Biochemist: The target is a bacterial RidA family protein, possibly one domain of it, and the binder is a nanobody. Both are numbered sequentially along the chains shown.

Target: MAIEKQVVRYGPMEQFIPEGVRSGDLLTLSGQVSLDASGAVVGEDDIAAQVVQAYKNVKEVLSHFDATMDNIVDEMWLVTDISNVMASMGTVWPLRAEAYGVANPDVSQTLVQVGGLAMPGLMIEVKCIARV

Starting design: QVQLQESGGGLVQAGGSLRLSCAASGSSLRTLANGWYRQAPGKQRELLASIFSDGVLRYADSVKDRFTISRDNAKNTVYLQINSLKPEDTAVYYCNSIDLDGDGYFLIYWGQGTQVTVSS

Predicted starting complex, target first:
Amino acid sequence: MAIEKQVVRYGPMEQFIPEGVRSGDLLTLSGQVSLDASGAVVGEDDIAAQVVQAYKNVKEVLSHFDATMDNIVDEMWLVTDISNVMASMGTVWPLRAEAYGVANPDVSQTLVQVGGLAMPGLMIEVKCIARV
Amino acid sequence: QVQLQESGGGLVQAGGSLRLSCAASGSSLRTLANGWYRQAPGKQRELLASIFSDGVLRYADSVKDRFTISRDNAKNTVYLQINSLKPEDTAVYYCNSIDLDGDGYFLIYWGQGTQVTVSS
């Protein structure tokens, strides 16, 4: 059986990858990073600003599918410096909760350090899976 | 570091044609793709055409029969031929370059844009 896909493409990497793909009730988002619409990094050396921008971008992808943060069931934080993130948790974890609109989102979570992200200055990538 | 400069825009009557140029200067390790975009007032920027390093071309459905992207590697210039222009094609046209640097990072360069105005 061929799998039907609803695909949304925009943003600075649209020439290469979609921002989101829906198949039935499964919606997967490409990893979101702290880039604005022109592809410029927002918040160099500022993990809190990057968390805010990454979730703004997650919300924008979701909106193209008439979905919200409540539809997310799994997220992964891919970070370049896990020690910095852990030291900043008092700031960034509440910003994450604010993005979800609840104090303790029911979302499975992975936090992992990676050797690098696709563009210089990126500190975090947020990969999400949603049910719609 | 790459600098991109668009040229070739201007005022044109409906049904007319323009050839837009995107000249690249500065040092570049490897260009993966070039693209042409446009942005009309109050609208989101729209990808129109891409040319990839392997020569593959891709077009938005809205322009595929009227626009042609090409590249002259000797002149370090990418072109967009825009034919059968309509008033709704009025926009600022931007080119970009997506490059790979020596550390394996993607770098995105944009030009400043060239205005295309199509009168009825």

How does the starting design sit?

Structural biologist: Its third CDR does much of the work. Ile98 packs on the target's Phe16, Phe106 on Met13, Leu107 on Pro120, Ile108 on Pro12 and Met119, and Tyr105 on Met119 and Pro120. Phe106 also pairs backbone to backbone with the target's Ala118. From CDR2, Ser50 hydrogen-bonds to Gln15 and Phe52 packs on Gln15 and Phe16, while Arg58 sits near Arg9, a like charge. Framework residues Tyr37, Arg45, Leu47 and Trp110 add contacts at the edge. All of this is computed, not measured: each effect comes from comparing a structure prediction model's scores for the interface.

Biochemist: Take N34Y + N96K + F106L. Asn34, in CDR1, only grazes the target's Gln15; Asn96, in CDR3, hydrogen-bonds to Gln15; Phe106 packs on Met13 and pairs with Ala118. For my report I need a short answer: what is the expected effect on binding?

Structural biologist: Expected to enhance binding, by a large margin, so all three swaps enter the working design. Tyr34 now makes a hydrogen bond to Gln15 through its backbone, and the Lys96 side chain bonds to the backbone of Pro12. Leu106 keeps both of Phe106's contacts. Tyr37 shifts its hydrogen bond from Gln15 to Glu14. Lysine's longer side chain may help it reach Pro12, but the three swaps can't be credited separately.

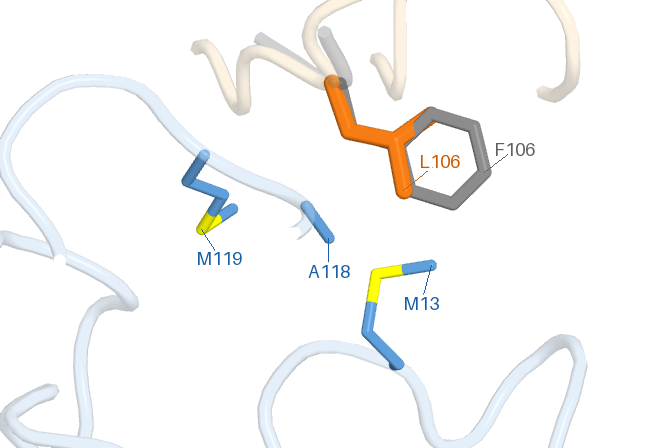
F106L beside the target's Met13, Ala118 and Met119, with the old side chain in gray, the new one in orange and the target's residues in blue. In every panel, a dashed line is a polar contact in that particular model; the description keeps to bonds found in a majority of the models.

Biochemist: Next, F52L + L107F + I108W. In the working design, Phe52 packs on the target's Gln15 and Phe16, Leu107 on Pro120, and Ile108 on Pro12 and Met119. If we introduced these, should we expect the binder to improve?

Structural biologist: No, expect a steep decline; the working design stands. Leu52 keeps Phe16 but loses Gln15, and Phe107 still packs on Pro120. Trp108 actually spreads further, onto Met13 and Gly39. Elsewhere, Tyr37 loses Glu14 and Trp110 loses its bond to the backbone of Ser38. Tryptophan's bulk may disturb those neighbors, though that is only an inference.

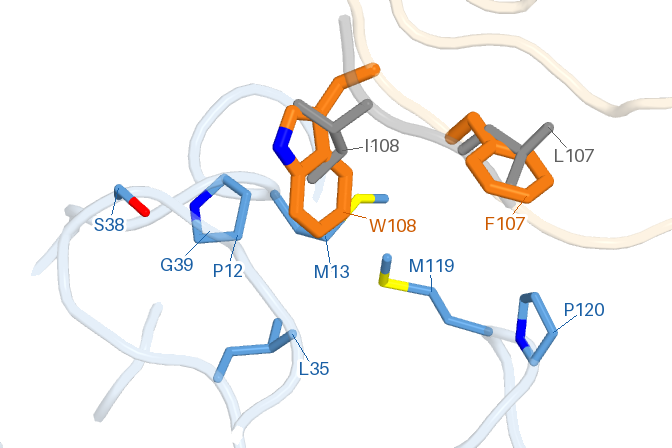
I108W and L107F near the target's Pro12, Met13, Leu35, Ser38, Gly39, Met119 and Pro120.

Biochemist: K96N + L106Y, then. Lys96 bonds to the backbone of the target's Pro12, and Leu106 packs on Met13 while pairing with Ala118. Real talk, is this bad news for binding?

Structural biologist: Yes, predicted binding suffers badly, and neither swap is kept. The model doesn't place Asn96 or Tyr106 reliably against the target, so there are no new contacts to interpret. Asparagine is shorter than lysine and uncharged, which may cost the Pro12 bond, but the contacts can't settle the cause.

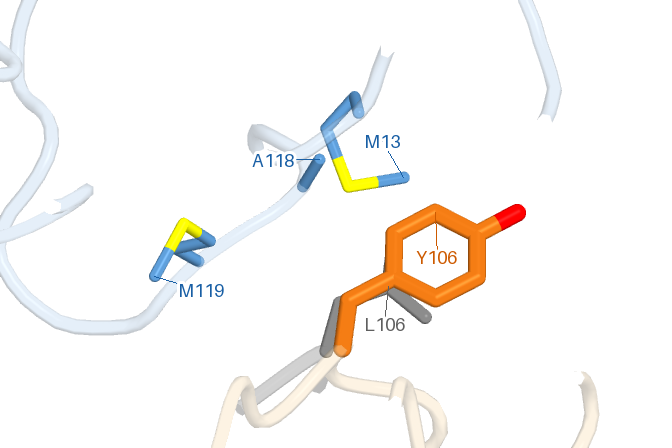
L106Y near the target's Met13, Ala118 and Met119.

Biochemist: Consider L32I + L106W. Leu32, in CDR1, packs on the target's Phe16; Leu106 has the Met13 and Ala118 contacts we've just covered. What is the expected effect on binding, in brief?

Structural biologist: Expected to diminish binding, and greatly. The working design is unchanged. Ile32 still packs on Phe16, and Trp106 keeps its old contacts while adding Phe16. Ile98, however, loses Met13. A likely reading is that the large tryptophan displaces its neighbor, so the extra contact doesn't pay.

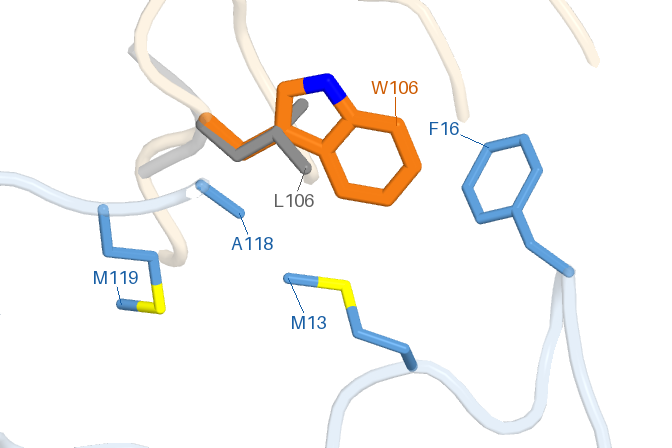
L106W near the target's Met13, Phe16, Ala118 and Met119.

Biochemist: Now V56T + G102D, one in CDR2 and one in CDR3. Neither Val56 nor Gly102 has a lasting contact with the target. If we introduced both, should we expect improvement?

Structural biologist: Yes, improvement is expected, a plain one, and both swaps are carried forward. Thr56 and Asp102 don't touch the target steadily either, so the contacts don't explain the gain. Both new side chains are more polar than the old ones, but how that would help isn't visible here.

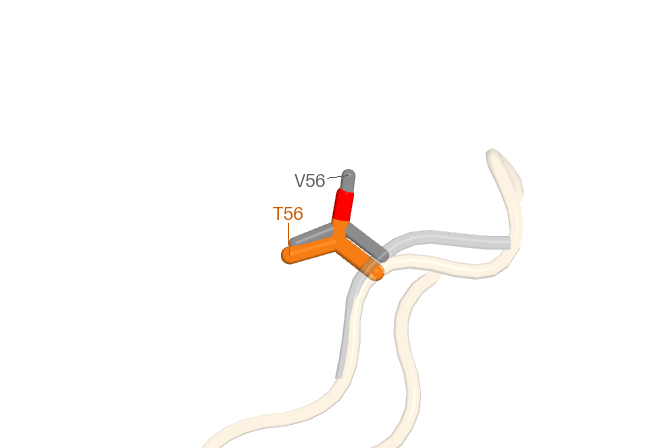
V56T, with no target residue close enough to be drawn.

Biochemist: S50N + F52K + K96M is next. Ser50 hydrogen-bonds to the target's Gln15 and packs on it, Phe52 packs on Gln15 and Phe16, and Lys96 holds the backbone of Pro12. Is this variant bad news?

Structural biologist: Yes, it's predicted to bind far worse, so the working design stays put. Asn50 still packs on Gln15 but loses the hydrogen bond. Lys52 keeps only Phe16, and Met96 just brushes Pro12. Tyr34, Tyr37 and Leu47 lose contacts too. Methionine can't replace lysine's charged, hydrogen-bonding end, which probably contributes, alongside the other two swaps.

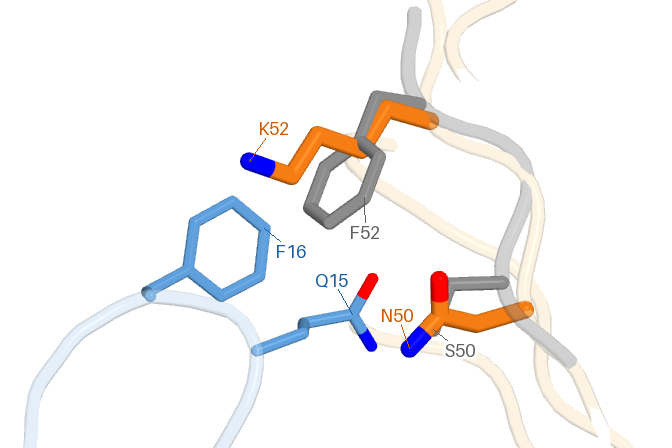
F52K and S50N near the target's Gln15 and Phe16.

Biochemist: What about L57T + L100I + L107Y? Leu57 and Leu100 have no steady contact with the target, while Leu107 packs on Pro120. A short answer on the expected effect, please.

Structural biologist: Expected to enhance binding, plainly though not dramatically. All three swaps join the working design. Thr57 and Ile100 still have no steady contact, and Tyr107 packs on Pro120 as leucine did. An aromatic ring can pack well against proline, which may help, but the contacts barely change and the credit can't be divided.

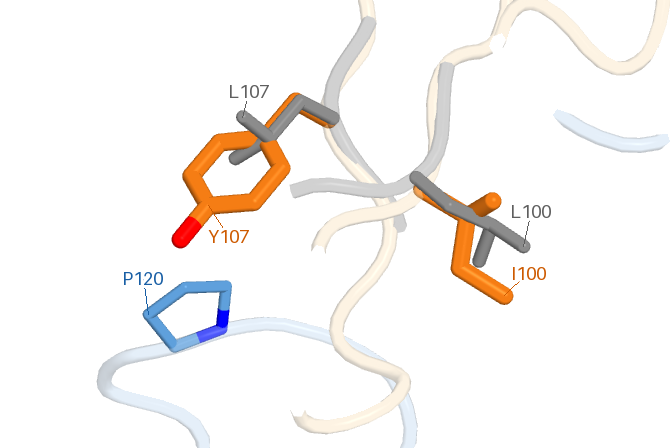
L107Y and L100I, with the target's Pro120.

Biochemist: L32F + A33Q + K96M. Leu32 and Ala33 both pack on the target's Phe16, and Lys96 bonds to the backbone of Pro12. Should we expect the binder to improve?

Structural biologist: No, expect a large decline, and nothing is carried over. The model gives none of the three new side chains a trustworthy position. Glutamine puts a polar group where small, nonpolar alanine met Phe16, and methionine gives up lysine's charge. Either could hurt, but the prediction doesn't show which does.

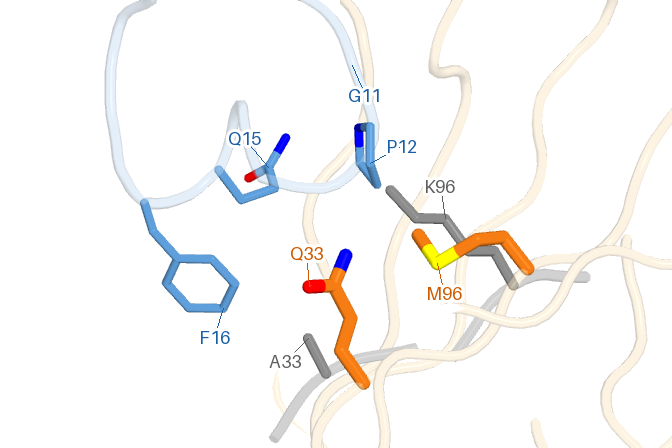
A33Q and K96M near the target's Gly11, Pro12, Gln15 and Phe16.

Biochemist: F52L + I98M. Phe52 packs on the target's Gln15 and Phe16, and Ile98 on Met13 and Phe16. Real talk, is that bad news for binding?

Structural biologist: Yes, predicted binding suffers, though less severely than in the steepest declines. The working design holds. Leu52 drops Gln15, while Met98 gains it. Lys96 also picks up a bond to Gln15, and Leu106 reaches Met119. The contact list therefore doesn't explain the loss; the missing aromatic ring at position 52 is one possible reason.

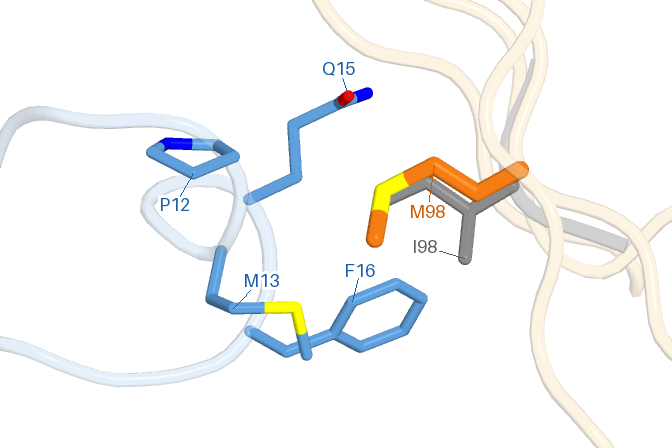
I98M near the target's Pro12, Met13, Gln15 and Phe16.

Biochemist: L32G + S50R + I98M. Leu32 packs on the target's Phe16, Ser50 bonds to Gln15, and Ile98 packs on Met13 and Phe16. What is the expected effect?

Structural biologist: Expected to diminish binding by a wide margin, leaving the working design as it was. None of the three new residues has a dependable position, so contacts can't be compared. Glycine has no side chain to pack on Phe16, a plausible part of the loss.

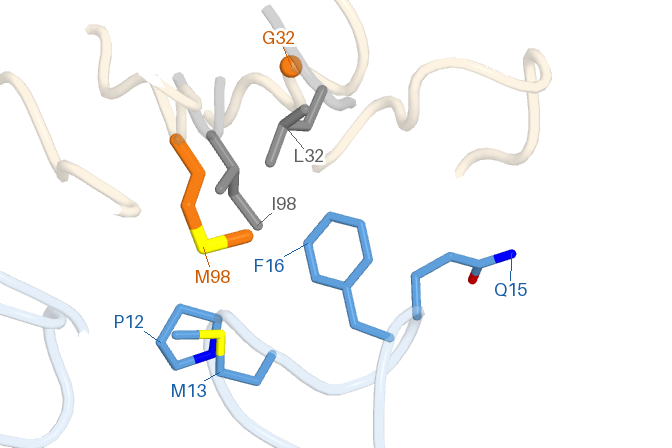
I98M and L32G near the target's Pro12, Met13, Gln15 and Phe16.

Biochemist: Y34N + K96N + L106Y. Tyr34's backbone bonds to the target's Gln15, Lys96 bonds to the backbone of Pro12, and Leu106 packs on Met13 and pairs with Ala118. Would introducing these improve the binder?

Structural biologist: No, expect a heavy decline; all three are dropped. Asn34 and Asn96 only graze Gln15, so both hydrogen bonds are gone. Tyr106 still pairs with Ala118 and packs on it as well as on Met13. Tyr37 loses Glu14. The lost polar contacts are the likeliest reason, with no way to rank the swaps.

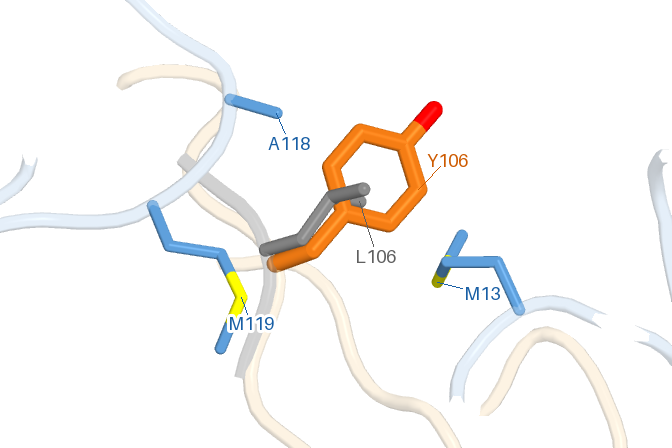
L106Y near the target's Met13, Ala118 and Met119.

Biochemist: S50R + F52Y. Ser50 hydrogen-bonds to the target's Gln15, and Phe52 packs on Gln15 and Phe16. Is this one bad news?

Structural biologist: Yes, predicted binding falls sharply, and the working design remains. Yet the new contacts look generous: Arg50 bonds to the backbone of Glu14 and Gln15, and Tyr52 bonds to the backbone of Gln15 while still packing on Phe16. The drawback in view is that Arg50 lies close to the target's Arg9. Repulsion between two positive charges may outweigh the gains.

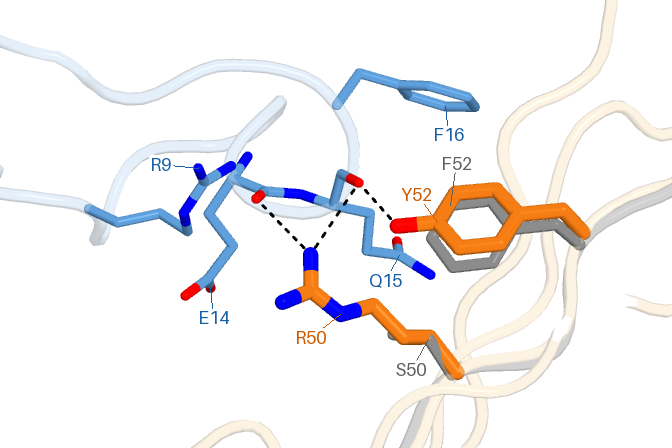
S50R and F52Y near the target's Arg9, Glu14, Gln15 and Phe16.

Biochemist: L106K + Y107F. Leu106 packs on the target's Met13 and pairs with Ala118; Tyr107 packs on Pro120. In a line for the report, what should binding do?

Structural biologist: It's expected to diminish, and by a lot, so neither swap is adopted. Lys106 keeps the backbone pairing with Ala118 but loses Met13, while Phe107 still packs on Pro120. A charged side chain is a poor match for nonpolar Met13, which probably matters, though Y107F may contribute.

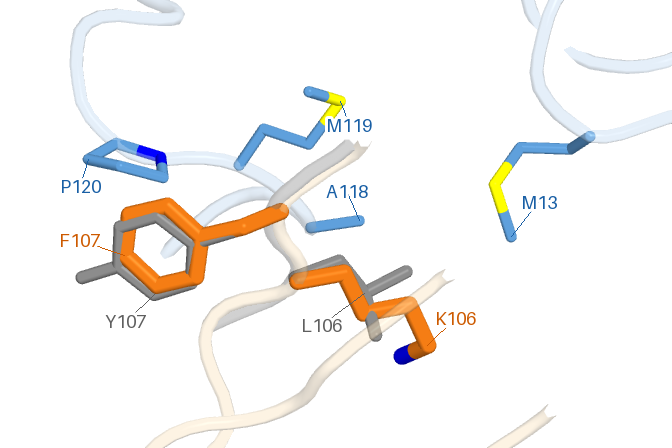
L106K and Y107F near the target's Met13, Ala118, Met119 and Pro120.

Biochemist: G104P + L106T + I108F. Gly104 barely meets the target's Ala118, Leu106 has its Met13 and Ala118 contacts, and Ile108 packs on Pro12 and Met119. Should we expect a better binder?

Structural biologist: No, a large decline is expected, and the working design is kept. The model is unsure where all three new residues sit. Proline is far more rigid than glycine and could upset the loop, but that is a guess the contacts can't test.

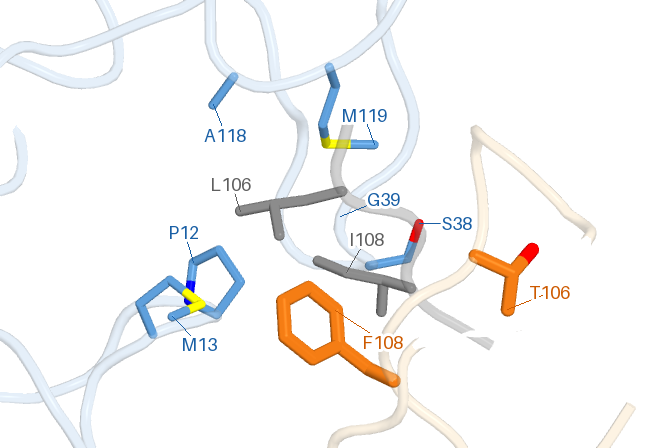
I108F and L106T near the target's Pro12, Met13, Ser38, Gly39, Ala118 and Met119.

Biochemist: Y105R + L106F + Y107T. Tyr105 packs on the target's Met119 and Pro120, Leu106 on Met13, and Tyr107 on Pro120. The F at 106 restores the starting residue. Bad news or good?

Structural biologist: Bad news: binding is predicted to be worse, plainly but not drastically. The working design doesn't change. Arg105 and Phe106 each keep their packing and add Ala118, but Thr107 hardly meets Met119 or Pro120. Threonine is smaller than tyrosine, so lost cover over Pro120 is a reasonable suspect.

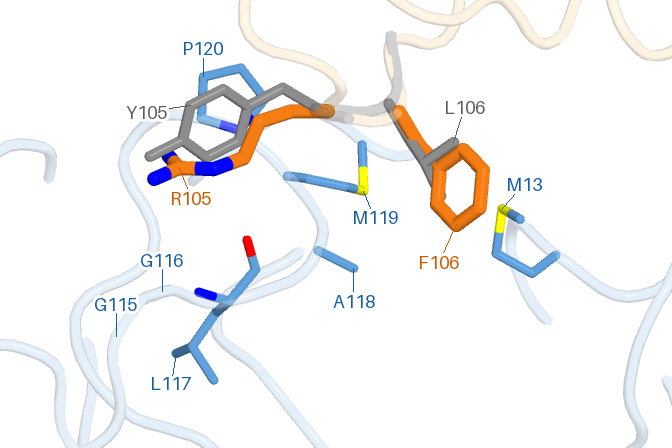
Y105R and L106F near the target's Met13, Gly115, Gly116, Leu117, Ala118, Met119 and Pro120.

Biochemist: So which design is the overall best?

Structural biologist: The one carrying N34Y, N96K, F106L, V56T, G102D, L57T, L100I and L107Y, predicted to bind far better than the start.

Final design: QVQLQESGGGLVQAGGSLRLSCAASGSSLRTLAYGWYRQAPGKQRELLASIFSDGTTRYADSVKDRFTISRDNAKNTVYLQINSLKPEDTAVYYCKSIDIDDDGYLYIYWGQGTQVTVSS

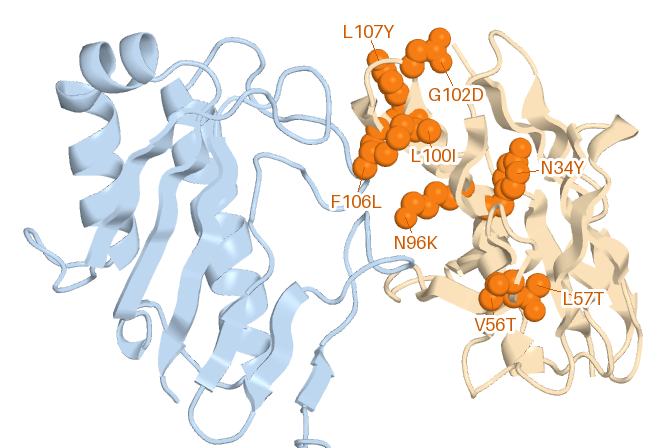
The whole final complex, with the target in pale blue, the binder in pale orange and the side chains that differ from the start as orange spheres.

Biochemist: What does this target want from a binder?

Structural biologist: Every variant combines swaps, so these are leanings, not rules. The predictions favor nonpolar side chains from CDR3 against the target's Met13, Phe16, Pro12 and Met119: leucine at 106, isoleucine at 98 and 108. At 106, tyrosine, tryptophan, lysine, threonine and phenylalanine all appear in variants that fall short. They also favor lysine at 96, where its side chain can hold the backbone of Pro12; each variant with asparagine or methionine there is predicted far worse.

Around Gln15, they favor small, polar serine at 50 and aromatic phenylalanine at 52, with Tyr34 bonding through its backbone. Leucine at 32 and alanine at 33 suit Phe16. Tyrosine at 105 and 107 covers Pro120, though phenylalanine at 107 keeps that contact and was only tried in company.

What to avoid is extra positive charge near Arg9, charge facing Met13, and bulk that unsettles neighboring contacts. More contacts don't guarantee a better prediction, and some gains, such as V56T + G102D, come from positions that never steadily touch the target. Whether any of these designs really binds is unknown.